Scientist: A tryptophan sits on a strand of our target, Pyridoxamine 5'-phosphate oxidase N-terminal domain-containing protein, in a site that mixes hydrophobic side chains with lysines and arginines. The binder is a helical minibinder of 63 residues.

The target sequence is: MALSEVERLSAGKYLLLTTFRKDGTPVPTPVWVARDGELLVVWTVAGSGKVKRLRRDDTVELAPCDVKGNPTGDPVPGRARLLDAAGTESARHLITRKYPVTGRLLVWGSRVRRGSKGTIGIAIEPGVA

The starting binder is: GLSEEEKQKLYPNLYEALVKNFYAEFLMEKGDQYNREEWGQAHEKAKKRARKVVDKVKKILNQ

Computed backbone of the complex, before any changes:
């Protein structure tokens, strides 16, 4: 069920998030992930390629992975949605709760380099094609 | 300030936090431009960078 997949995919620190180019080519990257109820949340750079791809195509593939991006469990499909400013704030908060010391350093450093508008949250519903 | 016992806890904890932070910054900015081998190389670079910072902190705190 979807709740079981959310638990499985958010149990570790890293999720292998795959987005797709226009020609269908998969582009995987490890991301930090947190759970938000029945959803997964990711916080990332607004100008990144993964965000550009998601603006066009909300289809993703999800697998748990280790720090080096090696999958540690079976992949499942999902749908992603880019969050507004309030949603991005919430994703940031969930990341800092899961990674209290490291998350605070990352948020602070990101603000110094990019300002608050340079990052964006992503909500992901696993188990839907 | 810090006792020797506090320093013994500080340095490994700081090292681990810095490694995770430097690697997470790389992944957020550029991770989708690279592959599994290159992610591993970036993680090793994050370790080297973290070690340099911890060594600097040790020198400051032991003066």
């Amino acid at each position: 069920m979807a709740l079981s997949e959310v638990e499985r995919l958010s149990a570790g620190k890293y999720l292998l998030l795959t987005t797709f180019r226009k020609d269908g080519t998969p582009v995987p990257t490890p991301v930090w992930v947190a759970r938000d109820g029945e959803l997964l949340v990711v916080w990332t750079v607004a100008g990144s390629g993964k965000v550009k791809r998601l603006r066009r195509d909300d289809t993703v593939e999800l697998a748990p992975c280790d720090v080096k991006g090696n999958p540690t469990g079976d992949p499942v499909p999902g749908r992603a949605r880019l969050l507004d400013a309030a949603g991005t704030e919430s994703a940031r908060h969930l990341i800092t709760r899961k990674y209290p010391v490291t998350g605070r350093l990352l948020v602070w450093g990101s603000r110094v380099r990019r300002g608050s508008k340079g990052t964006i949250g992503i909500a992901i519903e696993p188990g839907v094609a | 300030g810090l006792s020797e016992e506090e320093k013994q806890k500080l340095y490994p904890n700081l090292y681990e936090a810095l490694v995770k932070n430097f690697y997470a910054e790389f992944l957020m900015e550029k991770g989708d431009q690279y592959n599994r081998e290159e992610w591993g190389q970036a993680h090793e670079k994050a370790k080297k960078r973290a070690r340099k910072v911890v060594d600097k902190v040790k020198k400051i705190l032991n003066q």

Colleague: Every structure and every effect on binding here comes from computation, with no experiment behind it.

Scientist: After N21V, how well does this binder bind?

Colleague: Probably far better than before. Asn21, on the binder's first helix, only grazes the target's Thr102 and Leu105. Valine settles against both and reaches Leu106, so a nonpolar side chain seems to suit this greasy stretch of target helix. This variant becomes the incumbent, on which further mutations are made.

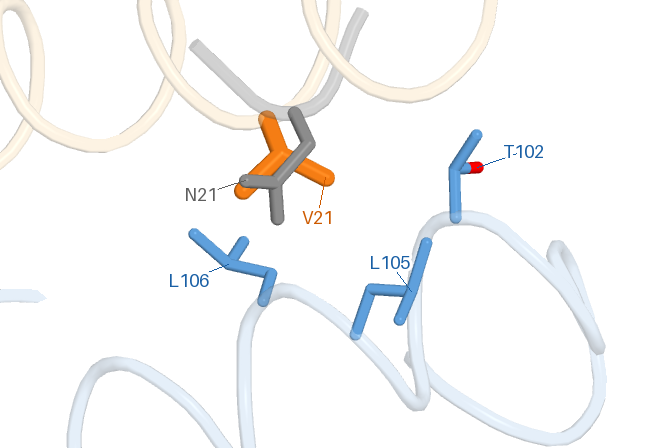
N21V beside target Thr102, Leu105 and Leu106, with the old side chain gray, the new one orange and target residues blue. Here and below, any dashes link polar atoms that lie close in one sampled model; the description keeps to bonds found in a majority of the models.

Scientist: What does D32Y do to affinity for the target?

Colleague: It is predicted to lower it sharply. The binder's Asp32, on the first helix, hydrogen-bonds to the backbone of target Gly49 and Lys50 and forms a salt bridge with Arg53. With tyrosine, the binder cannot be placed reliably. Presumably a bulky, neutral ring cannot replace a small carboxylate there. The incumbent stays.

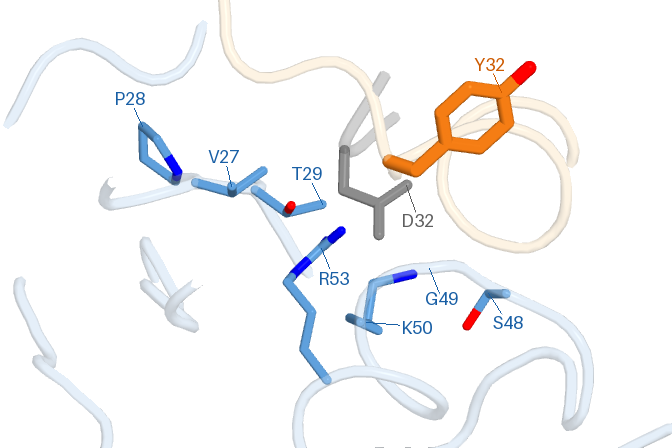
D32Y with target Thr29, Gly49, Lys50 and Arg53.

Scientist: Could L27I weaken the interaction?

Colleague: Yes, it likely does. Leu27, on the binder's first helix, lies against target Tyr14 and Pro30, while isoleucine keeps only Pro30. The isomers are similarly greasy, but branching nearer the backbone apparently leaves Tyr14 out of reach. Leucine is kept.

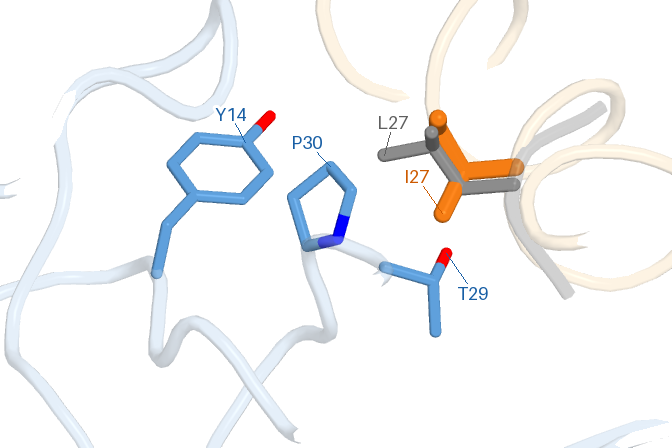
L27I with target Tyr14, Thr29 and Pro30.

Scientist: Is the interaction likely to be reinforced by E25Y?

Colleague: No, likely undermined. Glu25, on the binder's first helix, rests on target Leu106 and pairs with Arg113. Tyrosine lies along that target helix and hydrogen-bonds to its backbone at Leu105, Leu106, Gly109 and Ser110. Those new contacts seem not to repay the lost salt bridge, and the mutation is dropped.

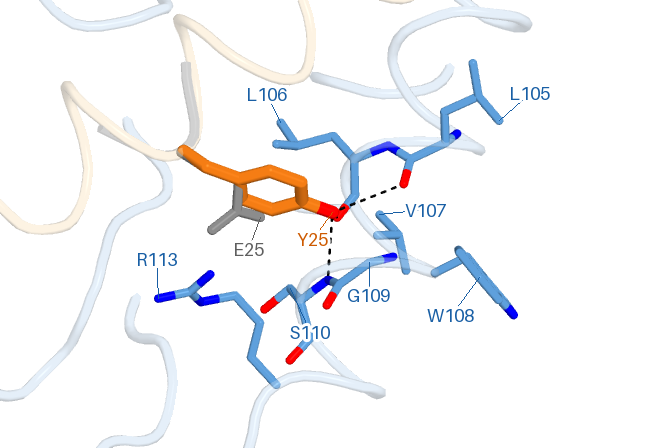
E25Y with target Leu105, Leu106, Gly109, Ser110 and Arg113.

Scientist: How well does the binder bind with W39A?

Colleague: Probably far less well. Trp39, on the binder's second helix, spreads across target Leu16, Pro28, Thr29, Pro30 and Gly69. The alanine variant has no dependable bound structure, plausibly because a methyl group leaves that broad surface uncovered. The incumbent stands.

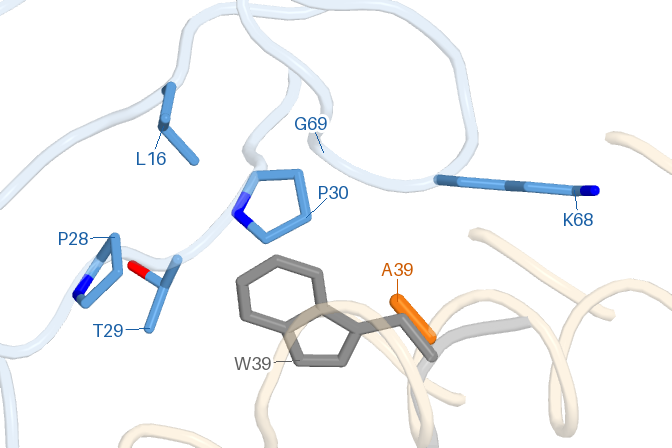
W39A with target Leu16, Pro28, Thr29, Pro30 and Gly69.

Scientist: What happens to affinity with M28L+H43F?

Colleague: It is expected to fall. Met28, on the binder's first helix, nestles among target Trp43, Thr44, Val45 and Leu106, and its backbone hydrogen-bonds to Thr44 and Lys50. Leucine loses Val45 and those bonds. On the second helix, phenylalanine touches target Val67 as His43 does. Elsewhere, binder Val21 loses target Leu106, and binder Asp32 loses its backbone bond to target Thr29. This round cannot apportion the blame, and neither mutation is kept.

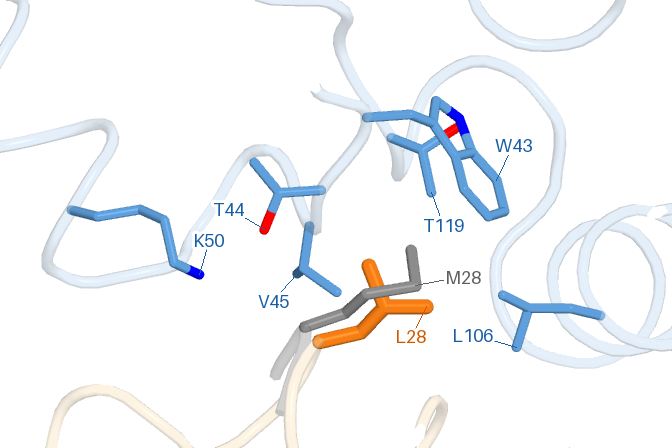
M28L with target Trp43, Thr44, Val45, Lys50 and Leu106.

Scientist: Might Q33E weaken binding?

Colleague: Yes, it probably does, so glutamine stays. Neither residue makes a lasting contact with the target from this spot on the first helix. Binder Asp32 loses its backbone bond to target Thr29, and binder Lys20 comes up against target Lys13. The effect may be indirect; the contacts don't really explain it.

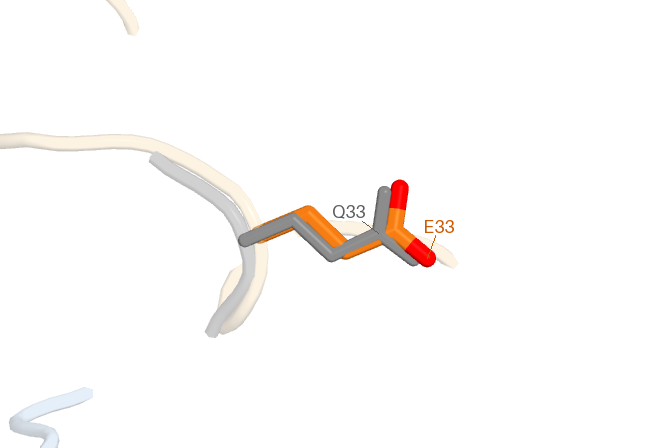
Q33E, with no target residue near enough to be drawn.

Scientist: Should E25W+M28Y reinforce the interaction?

Colleague: No, it is likely to be badly undermined. The binder gives up Glu25's salt bridge to target Arg113 and Met28's fit against target Trp43, Thr44 and Val45, and no trustworthy complex emerges. Large rings may crowd the site, though either mutation could be responsible. Both are discarded.

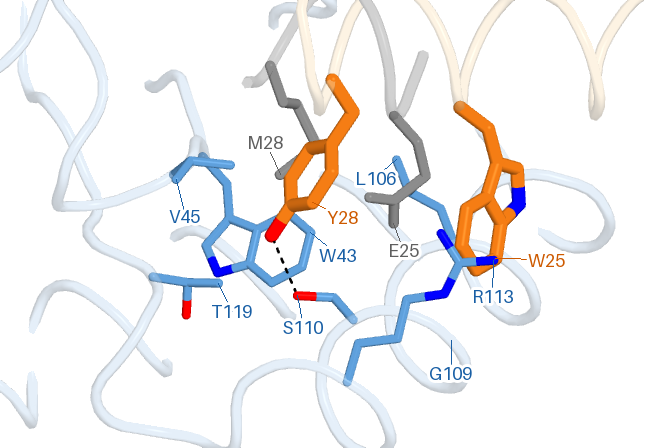
E25W+M28Y with target Trp43, Val45, Leu106 and Arg113.

Scientist: After M28E alone, how well does it bind?

Colleague: Probably far less well than the incumbent, which stays. The bound arrangement is too uncertain to read contacts from. Methionine lies in largely nonpolar surroundings, by target Trp43, Val45 and Leu106, where stripping water from a charged glutamate would presumably be costly.

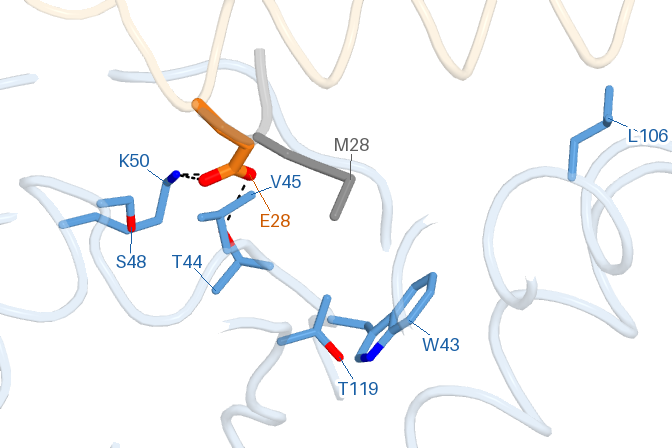
M28E with target Trp43, Thr44, Val45, Lys50 and Leu106.

Scientist: What does K20E do to affinity?

Colleague: It raises the predicted affinity. Lys20, on the binder's first helix, holds a positive charge near target Lys13. Glutamate forms a salt bridge with that lysine and adds a hydrogen bond to target Thr102. Replacing repulsion with attraction is the likely reason, and K20E joins N21V in the incumbent.

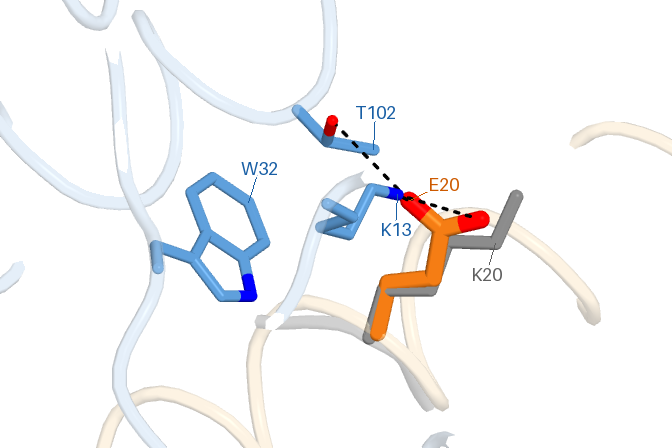
K20E with target Lys13, Trp32 and Thr102.

Scientist: Could E20Q then weaken the interaction?

Colleague: Unlikely; it should stay similar. Glutamine trades the salt bridge for a hydrogen bond to target Lys13 and still touches Thr102, though without bonding to it. That suggests the previous round owes more to removing the binder's lysine than to adding a negative charge. The incumbent keeps Glu20.

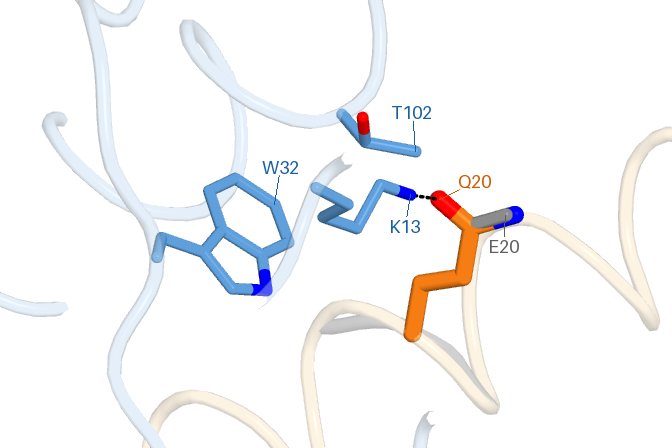
E20Q with target Lys13, Trp32 and Thr102.

Scientist: Is E29I likely to reinforce binding?

Colleague: No, it likely undermines it. Glu29, on the binder's first helix, forms a salt bridge with target Arg114, which isoleucine can only lean against. Binder Glu25 also loses target Leu106, and binder Arg49 now sits near the like-charged target Arg113. These target arginines appear to prefer an acidic neighbor, so Glu29 remains.

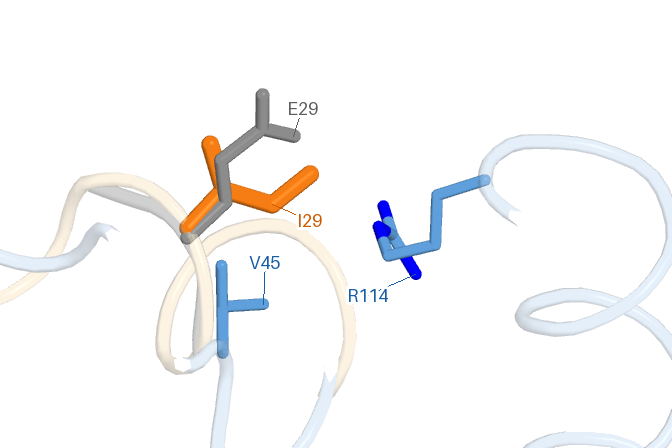
E29I with target Val45 and Arg114.

Scientist: How does the binder fare after H43T?

Colleague: It is predicted to bind less well. Its His43 rests on Val67 in a target loop, whereas threonine, perhaps too short, finds no stable partner. Hydrogen bonds from binder Glu20 to target Thr102 and from binder Asp32 to target Thr29 also disappear. Histidine stays.

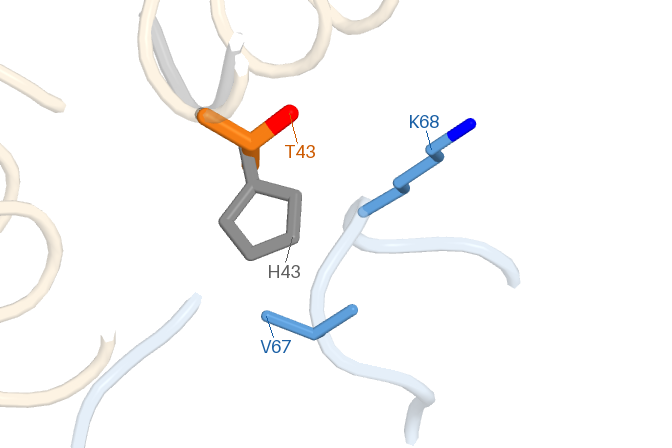
H43T with target Val67 and Lys68.

Scientist: What does E25D+R36Q do to affinity?

Colleague: It is expected to raise it. Binder Asp25 gives up glutamate's contact with target Leu106 but pairs with Arg114 as well as Arg113. Binder Glu29 gains a salt bridge to target Arg113 and contact with Val45. On the second helix, Gln36 keeps arginine's hydrogen bond to target Asn70 while letting go of Gly69. A richer charge network may explain the gain, but neither mutation is tested alone. Both enter the incumbent.

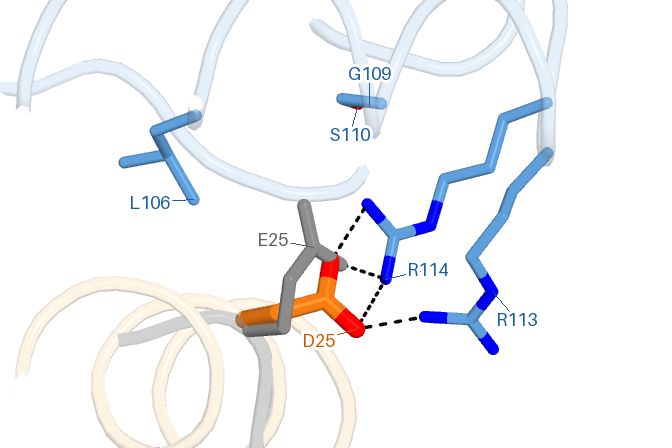
E25D with target Leu106, Arg113 and Arg114.

Scientist: Could D32N weaken the interaction?

Colleague: Yes, that is the prediction. Asparagine still touches target Thr29 but loses the hydrogen bonds to Thr29, Gly49 and Lys50 and the salt bridge to Arg53. Since it is nearly the same size as aspartate, the charge itself seems to matter, which also fits the tyrosine result. The binder keeps Asp32.

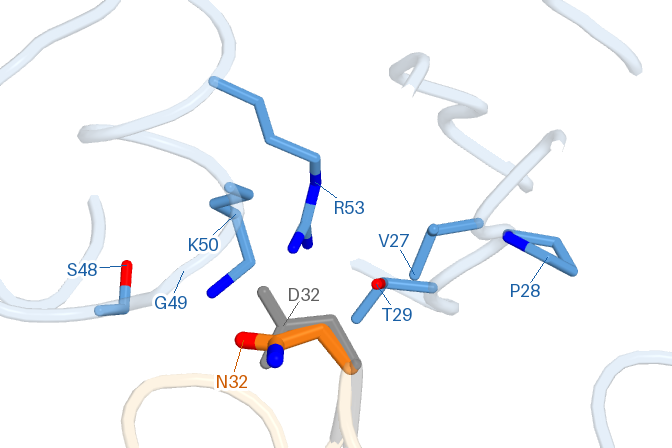
D32N with target Thr29, Gly49, Lys50 and Arg53.

Scientist: Would W39S+H43E reinforce the interaction?

Colleague: No, it likely undermines it severely. Tryptophan's broad footprint around target Pro30 and histidine's contact with Val67 vanish, and both replacements merely brush target Lys68. Lost nonpolar contact is a plausible cause, though each mutation's share is unknown. The incumbent is unchanged.

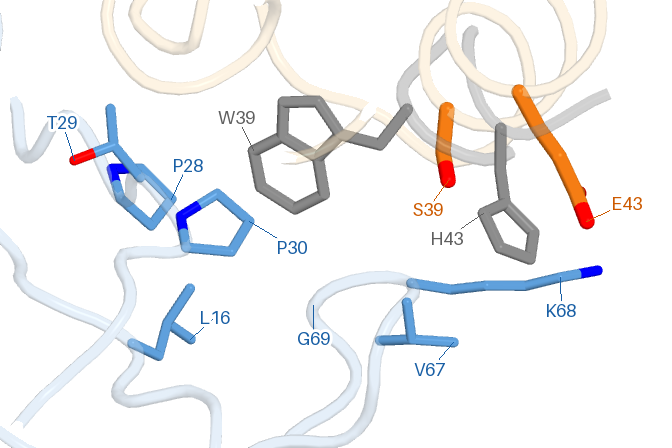
W39S+H43E with target Leu16, Pro30, Val67 and Lys68.

Scientist: After W39Y, how well does it bind?

Colleague: Probably far less well. Tyrosine hydrogen-bonds to the backbone of target Pro28 and touches Pro30 and Lys68, but no longer covers Leu16, Thr29 or Gly69. Being aromatic is apparently not enough; this surface seems to need tryptophan's larger ring system. The mutation is dropped.

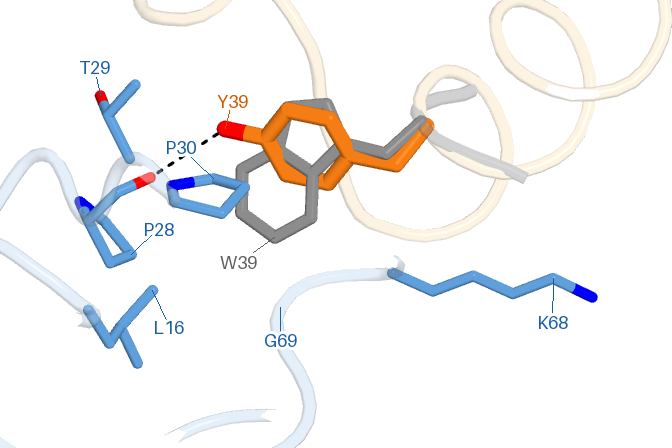
W39Y with target Leu16, Pro28, Thr29, Pro30, Lys68 and Gly69.

Scientist: Which design comes out best overall?

Colleague: The one carrying K20E+N21V+E25D+R36Q. It is predicted to bind far better than the start, and its interface is modelled with confidence.

Its sequence is: GLSEEEKQKLYPNLYEALVEVFYADFLMEKGDQYNQEEWGQAHEKAKKRARKVVDKVKKILNQ

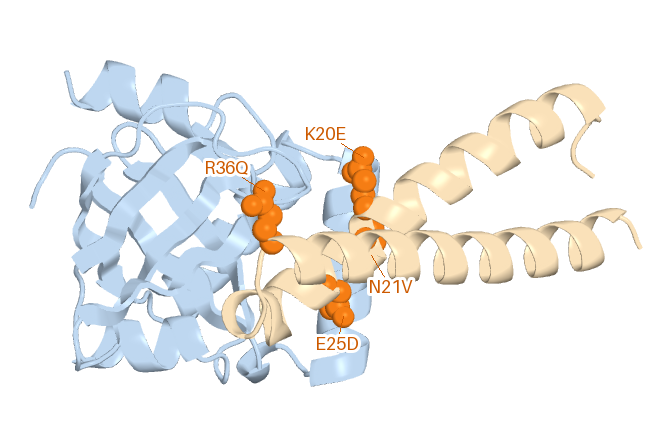
The whole final complex, with the target pale blue, the binder pale orange and side chains that differ from the start as orange spheres.

Scientist: So what does this target want from a binder?

Colleague: The predictions favor closely fitted nonpolar contacts alongside acidic side chains. On the binder, that means tryptophan at 39 over the target's Pro30 patch, and aspartate at 32 to meet the target's Gly49 and Lys50 backbone and Arg53. They also favor a small hydrophobic valine at 21, leucine at 27, flexible methionine at 28, and a residue such as histidine at 43 that reaches target Val67. Acids at binder positions 25 and 29 suit target Arg113 and Arg114, while glutamate or glutamine at 20 suits target Lys13.

They disfavor a positive charge at binder position 20, a carboxylate at 28, uncharged replacements for the acids at 25, 29 and 32, and smaller side chains at 39. Even conservative swaps, such as leucine to isoleucine at 27 or aspartate to asparagine at 32, are expected to cost affinity.